The target was a DUF3846 domain-containing protein from Bacillaceae, possibly just one domain of the full protein, and the binder was a nanobody of 126 residues.

The target sequence: MSTISVLMVEPSKRPSIISIENDLSTFENIVNGPLDMQPFFRSPYKIVCNVDNGYELTYGKRKPKESFFIVKHDGDFRSIDRTEAEEVRDHLKEKMKKWK

The starting nanobody: QVQLVESGGGLVQAGGSLRLSCAASGRTSSIYAIGWFRQAPGKEREIVGAILLDLGMAYYADSVRGRVTISRDYAQNTVYLQMNSLKPEDTAVYYCAAQLPRRRRDYRSPEGYDYWGQGTQVTVSS

Here is the predicted structure of the unmutated complex.
Amino acid sequence: MSTISVLMVEPSKRPSIISIENDLSTFENIVNGPLDMQPFFRSPYKIVCNVDNGYELTYGKRKPKESFFIVKHDGDFRSIDRTEAEEVRDHLKEKMKKWK
Amino acid sequence: QVQLVESGGGLVQAGGSLRLSCAASGRTSSIYAIGWFRQAPGKEREIVGAILLDLGMAYYADSVRGRVTISRDYAQNTVYLQMNSLKPEDTAVYYCAAQLPRRRRDYRSPEGYDYWGQGTQVTVSS
Repeated sequence: MSTISVLMVEPSKRPSIISIENDLSTFENIVNGPLDMQPFFRSPYKIVCNVDNGYELTYGKRKPKESFFIVKHDGDFRSIDRTEAEEVRDHLKEKMKKWK
Repeated sequence: QVQLVESGGGLVQAGGSLRLSCAASGRTSSIYAIGWFRQAPGKEREIVGAILLDLGMAYYADSVRGRVTISRDYAQNTVYLQMNSLKPEDTAVYYCAAQLPRRRRDYRSPEGYDYWGQGTQVTVSS
């Protein structure tokens, strides 16, 4: 069992760096359903989300209803550290402007 | 196209173990998930578990959690279902299935899978 730091995005909260357990049941509980994983920004950043919200995160103009998070993945899941967090947040803000 | 062939089924006493194999061939590099399903006589096909190949994570249904393990051999393009502590209720035809990457696909549901094997019988005697 191990933890990783991710950029968590919850519907009613500001995005924040949170430590979570690196396992499937934790990820499924966070996103409230089966997982999808998509490219974000640039390698190795990925969005982990609910399969039902994946389309909205990629192409949609509406705020997703469920939580999702950004993490590093290039064979293994890895933490987003403090030195990169601001840049990742900035890119997320640009994506979020498309919602509404 | 993807072809899937299950093997390793058979008759086993309760409390025993079996390892099923799912050999994949064809355009296997694009497979997102390999799922194991089972269907007992008179019942609907149900998820046993799935391995998300890119993520490197496995899902297990509650009814089998703690008793099964899904693993993969990259060199052989084969996925294994190790089943332990088998019960008569585990008697079913077991299928492997492949899910290609597509939006809104649920690896826990049979409808999420594109290719299916022909199945292998597992019979657990009491």

The site combined helix, strand and loop. At the outset, the nanobody's CDR2 loop lay against a largely hydrophobic patch made of target Leu24, Phe27, Leu35, Met37 and Phe77, while CDR3 reached target Glu28, Pro34, Leu35 and Tyr55.

Every structure and every change in binding here was computed, not measured. Each round altered the best design so far, which we will call the reference. Substitutions always belong to the binder, and numbering runs sequentially along each chain, without any antibody scheme.

## Round 1: Position 55

Leu55Tyr likely disfavored complex formation. In CDR2, the leucine had rested on target Leu35, Met37 and Phe77, whereas the tyrosine variant could not be placed on the target with confidence. Perhaps its hydroxyl was hard to accommodate among those nonpolar side chains. The starting design remained the reference.

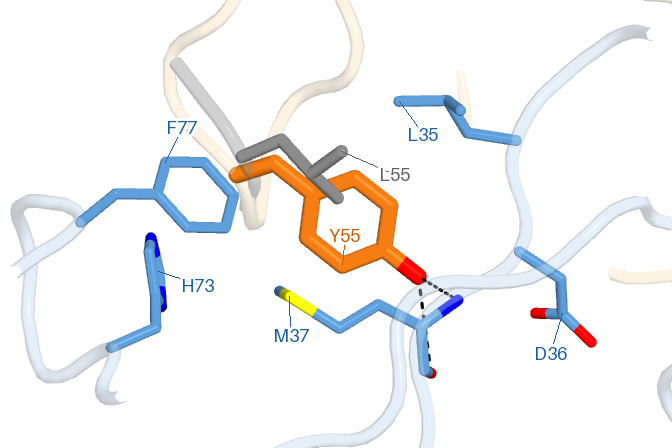
Leu55Tyr near target Leu35, Met37 and Phe77, with the old side chain gray, the new one orange and target residues blue. Dashes in these pictures mark polar contacts in a single prediction; the text follows the consensus of the predictions, so the two can differ.

## Round 2: Position 57

Had Met57Glu been adopted, the prediction went, the target would have been held far more weakly. This CDR2 methionine had lain against target Asp23, Leu24, Phe27 and Phe77, and with glutamate no reliable pose emerged. Burying a negative charge in a greasy patch, next to an aspartate, was plausibly too costly. Methionine stayed.

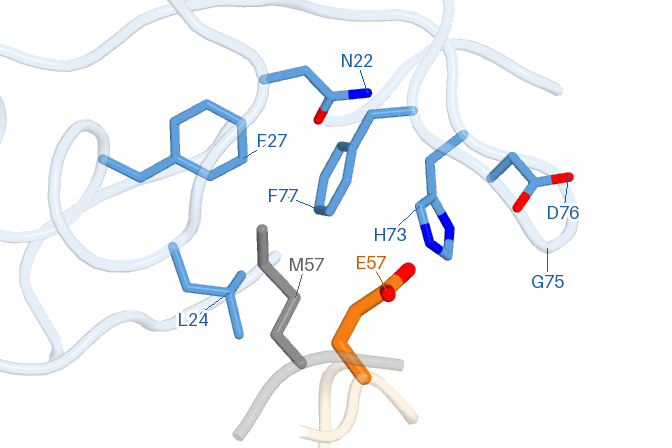
Met57Glu with target Leu24, Phe27 and Phe77.

## Round 3: Positions 59, 106 and 107

Tyr59Trp + Asp106Trp + Tyr107Leu came out as probably far looser than the reference. Binder Tyr59 and Asp106 had only grazed the target, but Tyr107, in CDR3, had hydrogen-bonded to target Glu28 and the Leu35 backbone while leaning on Pro34 and Leu35. A leucine side chain cannot form such bonds, and the tryptophans added bulk. With the variant's pose uncertain, no single cause could be assigned, and all three were dropped.

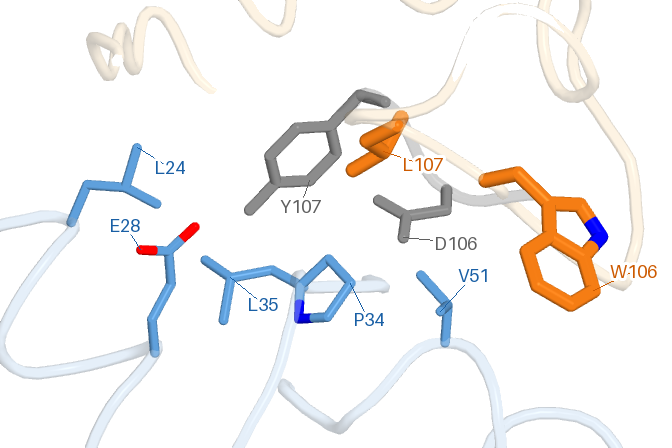
Tyr107Leu and Asp106Trp, laid onto the earlier design's pose, with target Glu28, Pro34 and Leu35.

## Round 4: Positions 55, 56 and 101

Consider Leu55Phe + Gly56Asn + Pro101Lys, which greatly improved predicted binding. Phenylalanine kept the leucine's partners, added target Asp36, and made a backbone hydrogen bond to target His73. Asn56 bonded to the backbone of target Gly75, where glycine had made no lasting contact. Position 101, in CDR3, had no steady partner before or after.

Elsewhere, binder Arg104 gained a salt bridge to target Asp36 and packed against Val51, while binder Tyr107 left target Pro34. The fuller CDR2 contact offered a reasonable explanation, although this round could not divide the credit. All three substitutions entered the new reference.

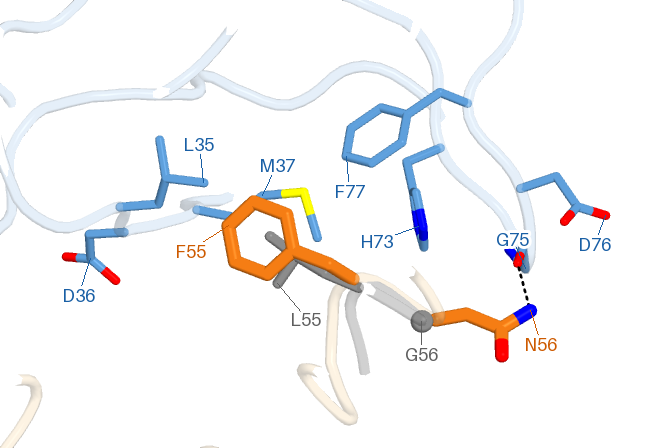
Leu55Phe and Gly56Asn with target Leu35, Asp36, Met37, His73, Gly75 and Phe77.

## Round 5: Position 108

Arg108Lys likely favored complex formation. In the reference, this CDR3 arginine had formed a salt bridge with target Glu28, which the lysine merely brushed. The positive charge was preserved, but the contacts did not explain the gain. Lys108 was carried forward.

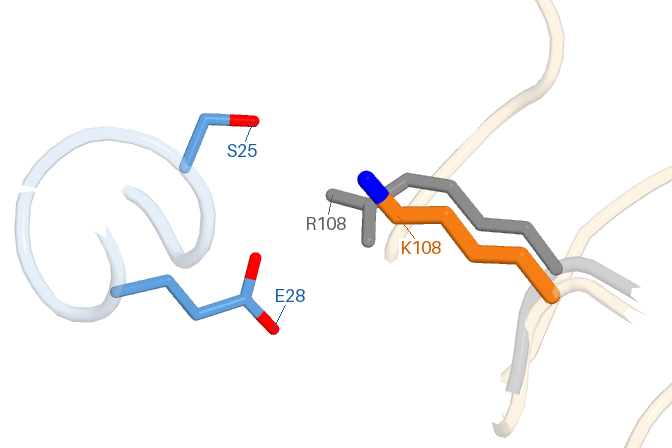
Arg108Lys beside target Ser25 and Glu28.

## Round 6: Positions 55, 56 and 106

With Phe55Leu + Asn56Gly + Asp106Asn, the target was expected to be held more weakly. Leucine kept the backbone bond to target His73 but no longer reached Asp36, and glycine gave up the bond to target Gly75. Position 106 had no steady contact either way. The thinner CDR2 interface was the likely cause, though the substitutions were not separated here. The reference stood.

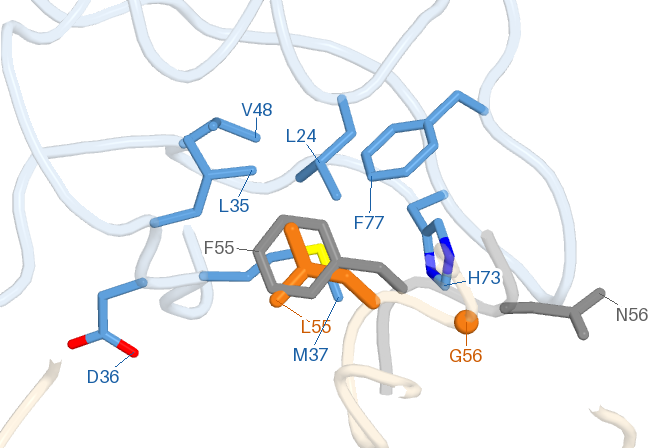
Phe55Leu and Asn56Gly with target Leu35, Asp36, Met37, His73 and Phe77.

## Round 7: Position 32

Tyr32Val registered as probably looser than the reference. From CDR1, the tyrosine had hydrogen-bonded to the backbone of target Leu35, while valine, short and nonpolar, made no lasting contact. Binder Arg104 also lost its salt bridge to target Asp36. Binder Phe55 picked up target Phe27, but apparently that did not compensate, and tyrosine was retained.

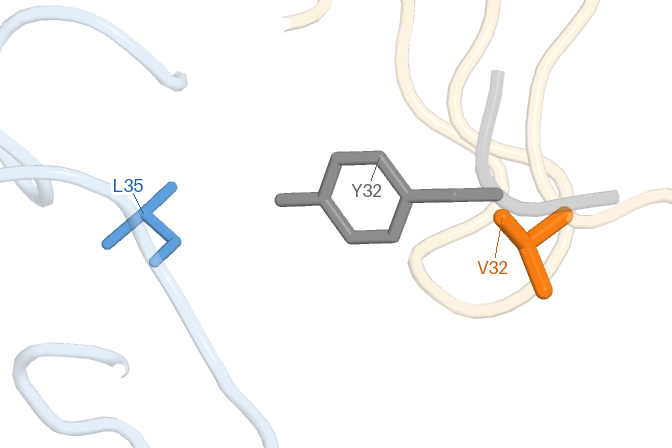
Tyr32Val next to target Leu35.

## Round 8: Position 55

Take Phe55Leu on its own, which worsened predicted binding. Leucine still touched target Leu35 and Phe77 and kept the backbone bond to His73, but it lost Asp36 and Met37. This isolated one piece of rounds 4 and 6: phenylalanine itself contributed, presumably because its broad ring covered more of the patch. It stayed in the reference.

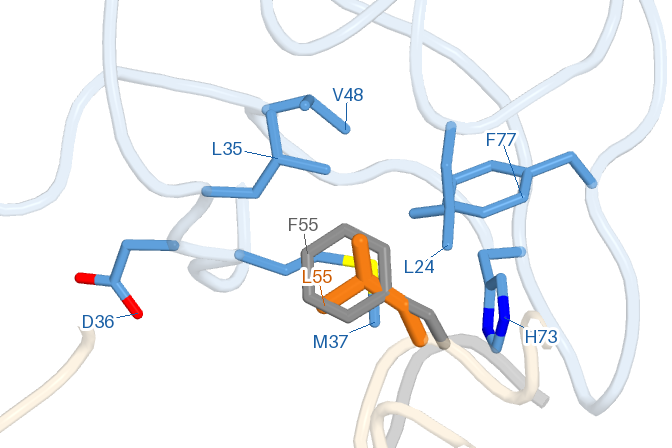
Phe55Leu with target Leu35, Asp36, Met37 and Phe77.

## Round 9: Position 107

Tyr107His likely disfavored complex formation. Tyrosine had both hydrogen-bonded to target Glu28 and packed against it, and the smaller histidine managed only the bond. Although binder Arg104 gained a hydrogen bond to the target's Leu35 backbone, the result suggested that the tyrosine ring's packing mattered too. Histidine was set aside.

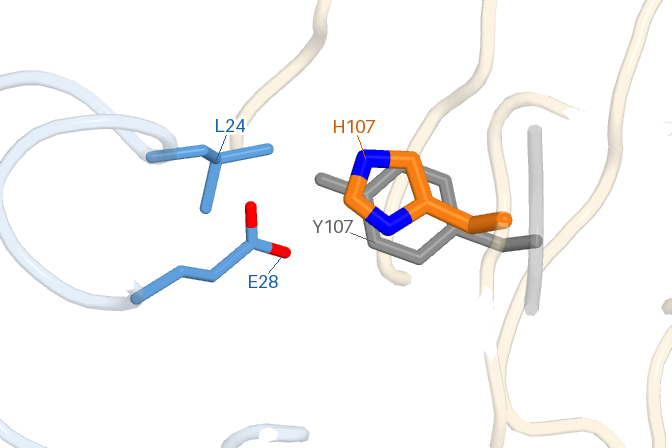
Tyr107His with target Leu24 and Glu28.

## Round 10: Position 56

Adopting Asn56Asp would, by prediction, have loosened the hold on the target. Asparagine had hydrogen-bonded to the backbone of target Gly75, which aspartate scarcely reached. The two are similar in shape, but aspartate lacks the amide donor, and that may have been what the backbone needed. Binder Phe55 gained target Phe27 and Val48 yet lost its bond to His73. Asparagine was kept.

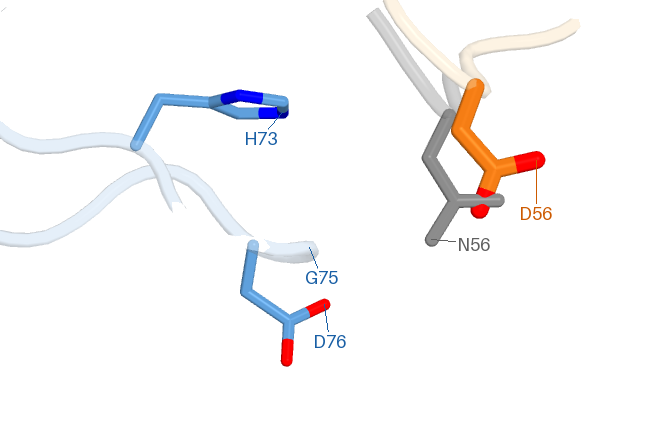
Asn56Asp with target His73, Gly75 and Asp76.

## Round 11: Positions 54, 56 and 57

Asp54Ala + Asn56Gly + Met57Gly emerged as probably much looser than the reference. Binder Asp54 had only skimmed target Met37 and His73, but Asn56 had supplied the Gly75 bond, and Met57 had covered target Asn22, Asp23, Leu24, Phe27 and Phe77. The variant had no dependable pose. Trimming these side chains together probably stripped CDR2 of contact surface and made it more flexible. None of the substitutions was kept.

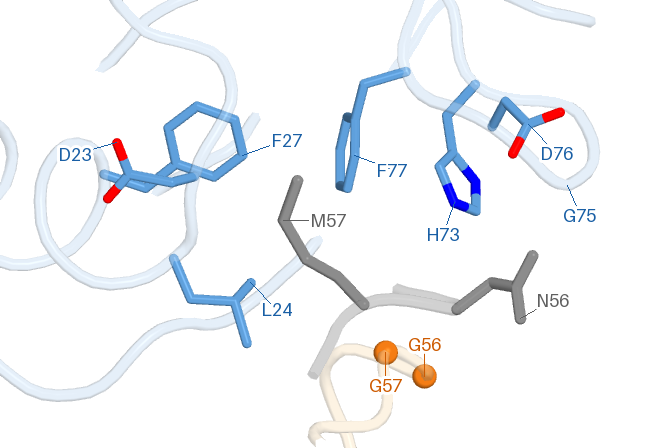
Met57Gly and Asn56Gly with target Asp23, Leu24, Phe27, Gly75 and Phe77.

## Round 12: Position 55

Consider Phe55Gln, which sharply worsened predicted binding. Like leucine in round 8, glutamine kept target Leu35, Phe77 and the His73 bond while losing Asp36 and Met37. Binder Arg104 also gained a bond to the target's Leu35 backbone. Since glutamine fared worse than leucine with the same partners, the extra penalty plausibly came from putting a polar amide on a hydrophobic surface. The reference was unchanged.

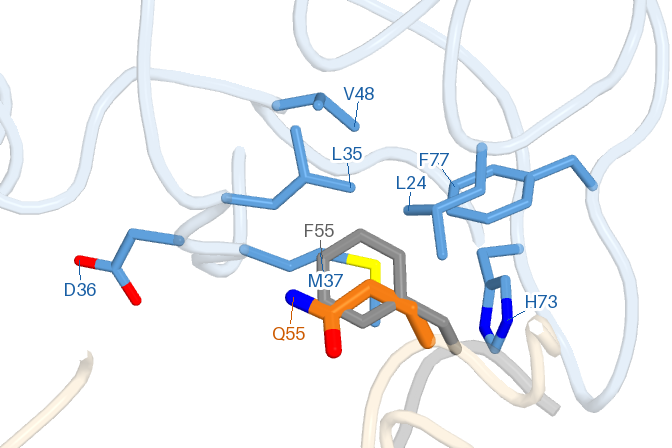
Phe55Gln with target Leu35, Asp36, Met37 and Phe77.

## Round 13: Position 104

Arg104Lys likely favored complex formation. The CDR3 arginine had formed a salt bridge with target Asp36 and packed on Val51, while lysine had no steady partner. In the new model, however, the neighboring binder Arg105 made those same contacts and gained a hydrogen bond to the target's Leu35 backbone. Binder Phe55 also extended to target Phe27 and Val48. The benefit therefore seemed indirect, arising from how the surrounding residues settled. This design became the reference.

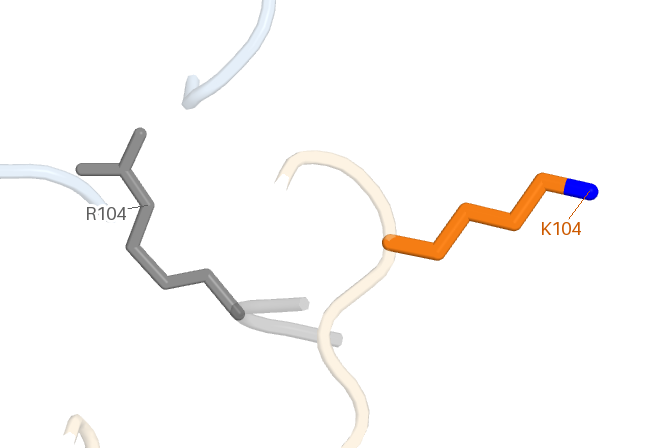
Arg104Lys, with the old binder laid onto the new pose and no target residue close enough to be drawn.

## Round 14: Positions 58, 59 and 105

Under Ala58Leu + Tyr59Ala + Arg105Tyr, the target was expected to be held far more weakly. Positions 58 and 59, in CDR2, only grazed target Leu24 before and after. Tyr105 preserved none of the arginine's contacts with target Leu35, Asp36 and Val51. Binder Phe55 also lost target Phe27 and Val48, though Tyr107 gained Leu24. Losing the arginine was the leading suspect, but it was not tested alone. All three were discarded.

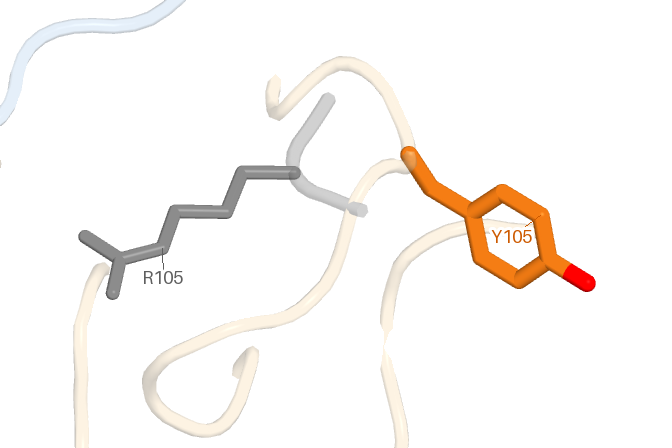
Arg105Tyr, with the old binder laid onto the new pose and no target residue near enough to be shown.

## Round 15: Position 55

Phe55His came out as probably far looser than the reference. Phenylalanine had by now spanned target Phe27, Leu35, Asp36, Met37, Val48 and Phe77, whereas the histidine variant could not be confidently positioned. Together with the tyrosine and glutamine results, this suggested that the patch tolerated polar groups poorly, even on an aromatic ring. Phenylalanine remained.

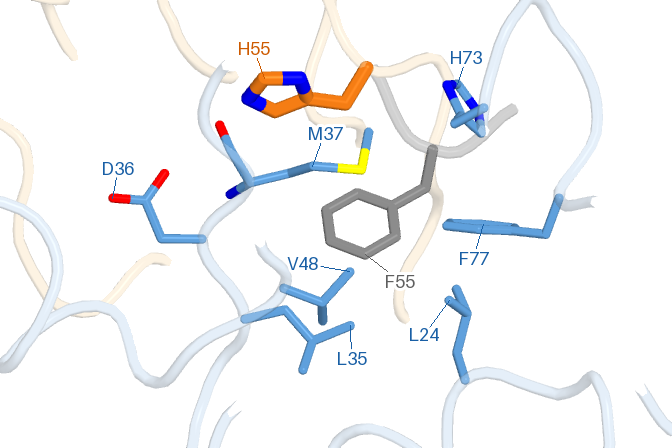
Phe55His with target Leu35, Met37, Val48 and Phe77.

## Round 16: Position 107

Take Tyr107Lys, which greatly worsened predicted binding. Lysine replaced the tyrosine's hydrogen bond and packing at target Glu28 with a salt bridge. Meanwhile, binder Arg105 lost its bonds to target Leu35 and Asp36, and binder Phe55 lost target Phe27. Complementary charge was apparently no substitute for the ring, which may have helped seat CDR3. Tyrosine stayed.

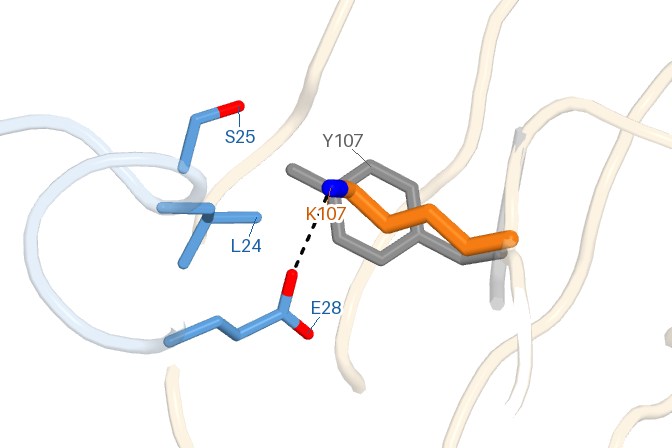
Tyr107Lys, with the old binder laid onto the new pose, near target Leu24, Ser25 and Glu28.

## Round 17: Position 32

Tyr32Met likely disfavored complex formation, and strongly. Methionine only brushed target Leu35, losing the tyrosine's hydrogen bond to that backbone, and binder Arg105 lost its contacts with target Leu35, Asp36 and Val51. As with valine, removing this tyrosine also cost a CDR3 arginine its salt bridge, hinting that CDR1 supported the neighboring loop. The substitution was not kept.

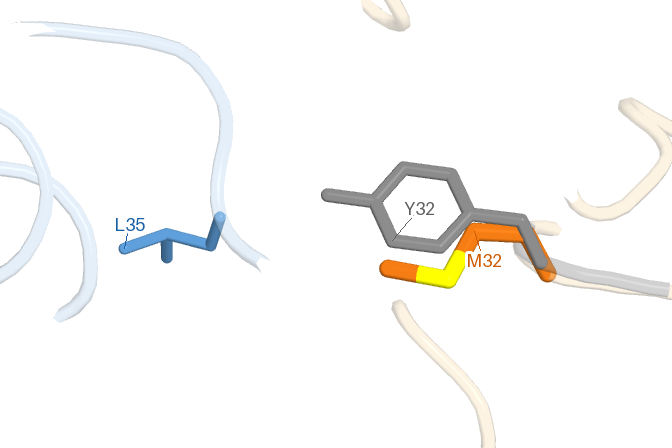
Tyr32Met next to target Leu35.

## The resulting design

The best design overall came from round 13 and carried Leu55Phe + Gly56Asn + Pro101Lys + Arg104Lys + Arg108Lys. Its interface was modelled with confidence, and it was predicted to bind far better than the starting nanobody.

The final sequence: QVQLVESGGGLVQAGGSLRLSCAASGRTSSIYAIGWFRQAPGKEREIVGAILLDFNMAYYADSVRGRVTISRDYAQNTVYLQMNSLKPEDTAVYYCAAQLKRRKRDYKSPEGYDYWGQGTQVTVSS

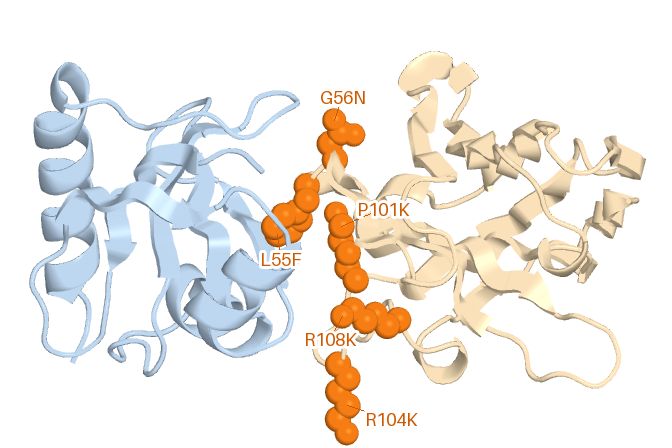
The whole final complex, with the target pale blue, the binder pale orange and the side chains that differ from the start as orange spheres.

## What the target wanted

In CDR2, the predictions favored nonpolar side chains on the hydrophobic patch: phenylalanine at binder position 55, and methionine at 57 against target Leu24, Phe27 and Phe77. Between them, they favored asparagine at 56, bonded to the target's Gly75 backbone. Binder Leu52 on target Leu24 and binder Arg103 on target Tyr55 also formed part of the interface, but were never varied.

Beyond CDR2, they favored tyrosine at 32 for the target's Leu35 backbone, and tyrosine at 107 to both bond to and pack against target Glu28. The best model placed binder Arg105 on target Asp36, with lysine preferred over arginine at 104 and 108. The contribution of Lys101 remained unknown.

The changes to avoid, on these predictions, were a smaller or more polar residue at 55, a negative charge at 56 or 57, stripping side chains from CDR2, and replacing the tyrosine at 32 or 107, even for the sake of a new salt bridge.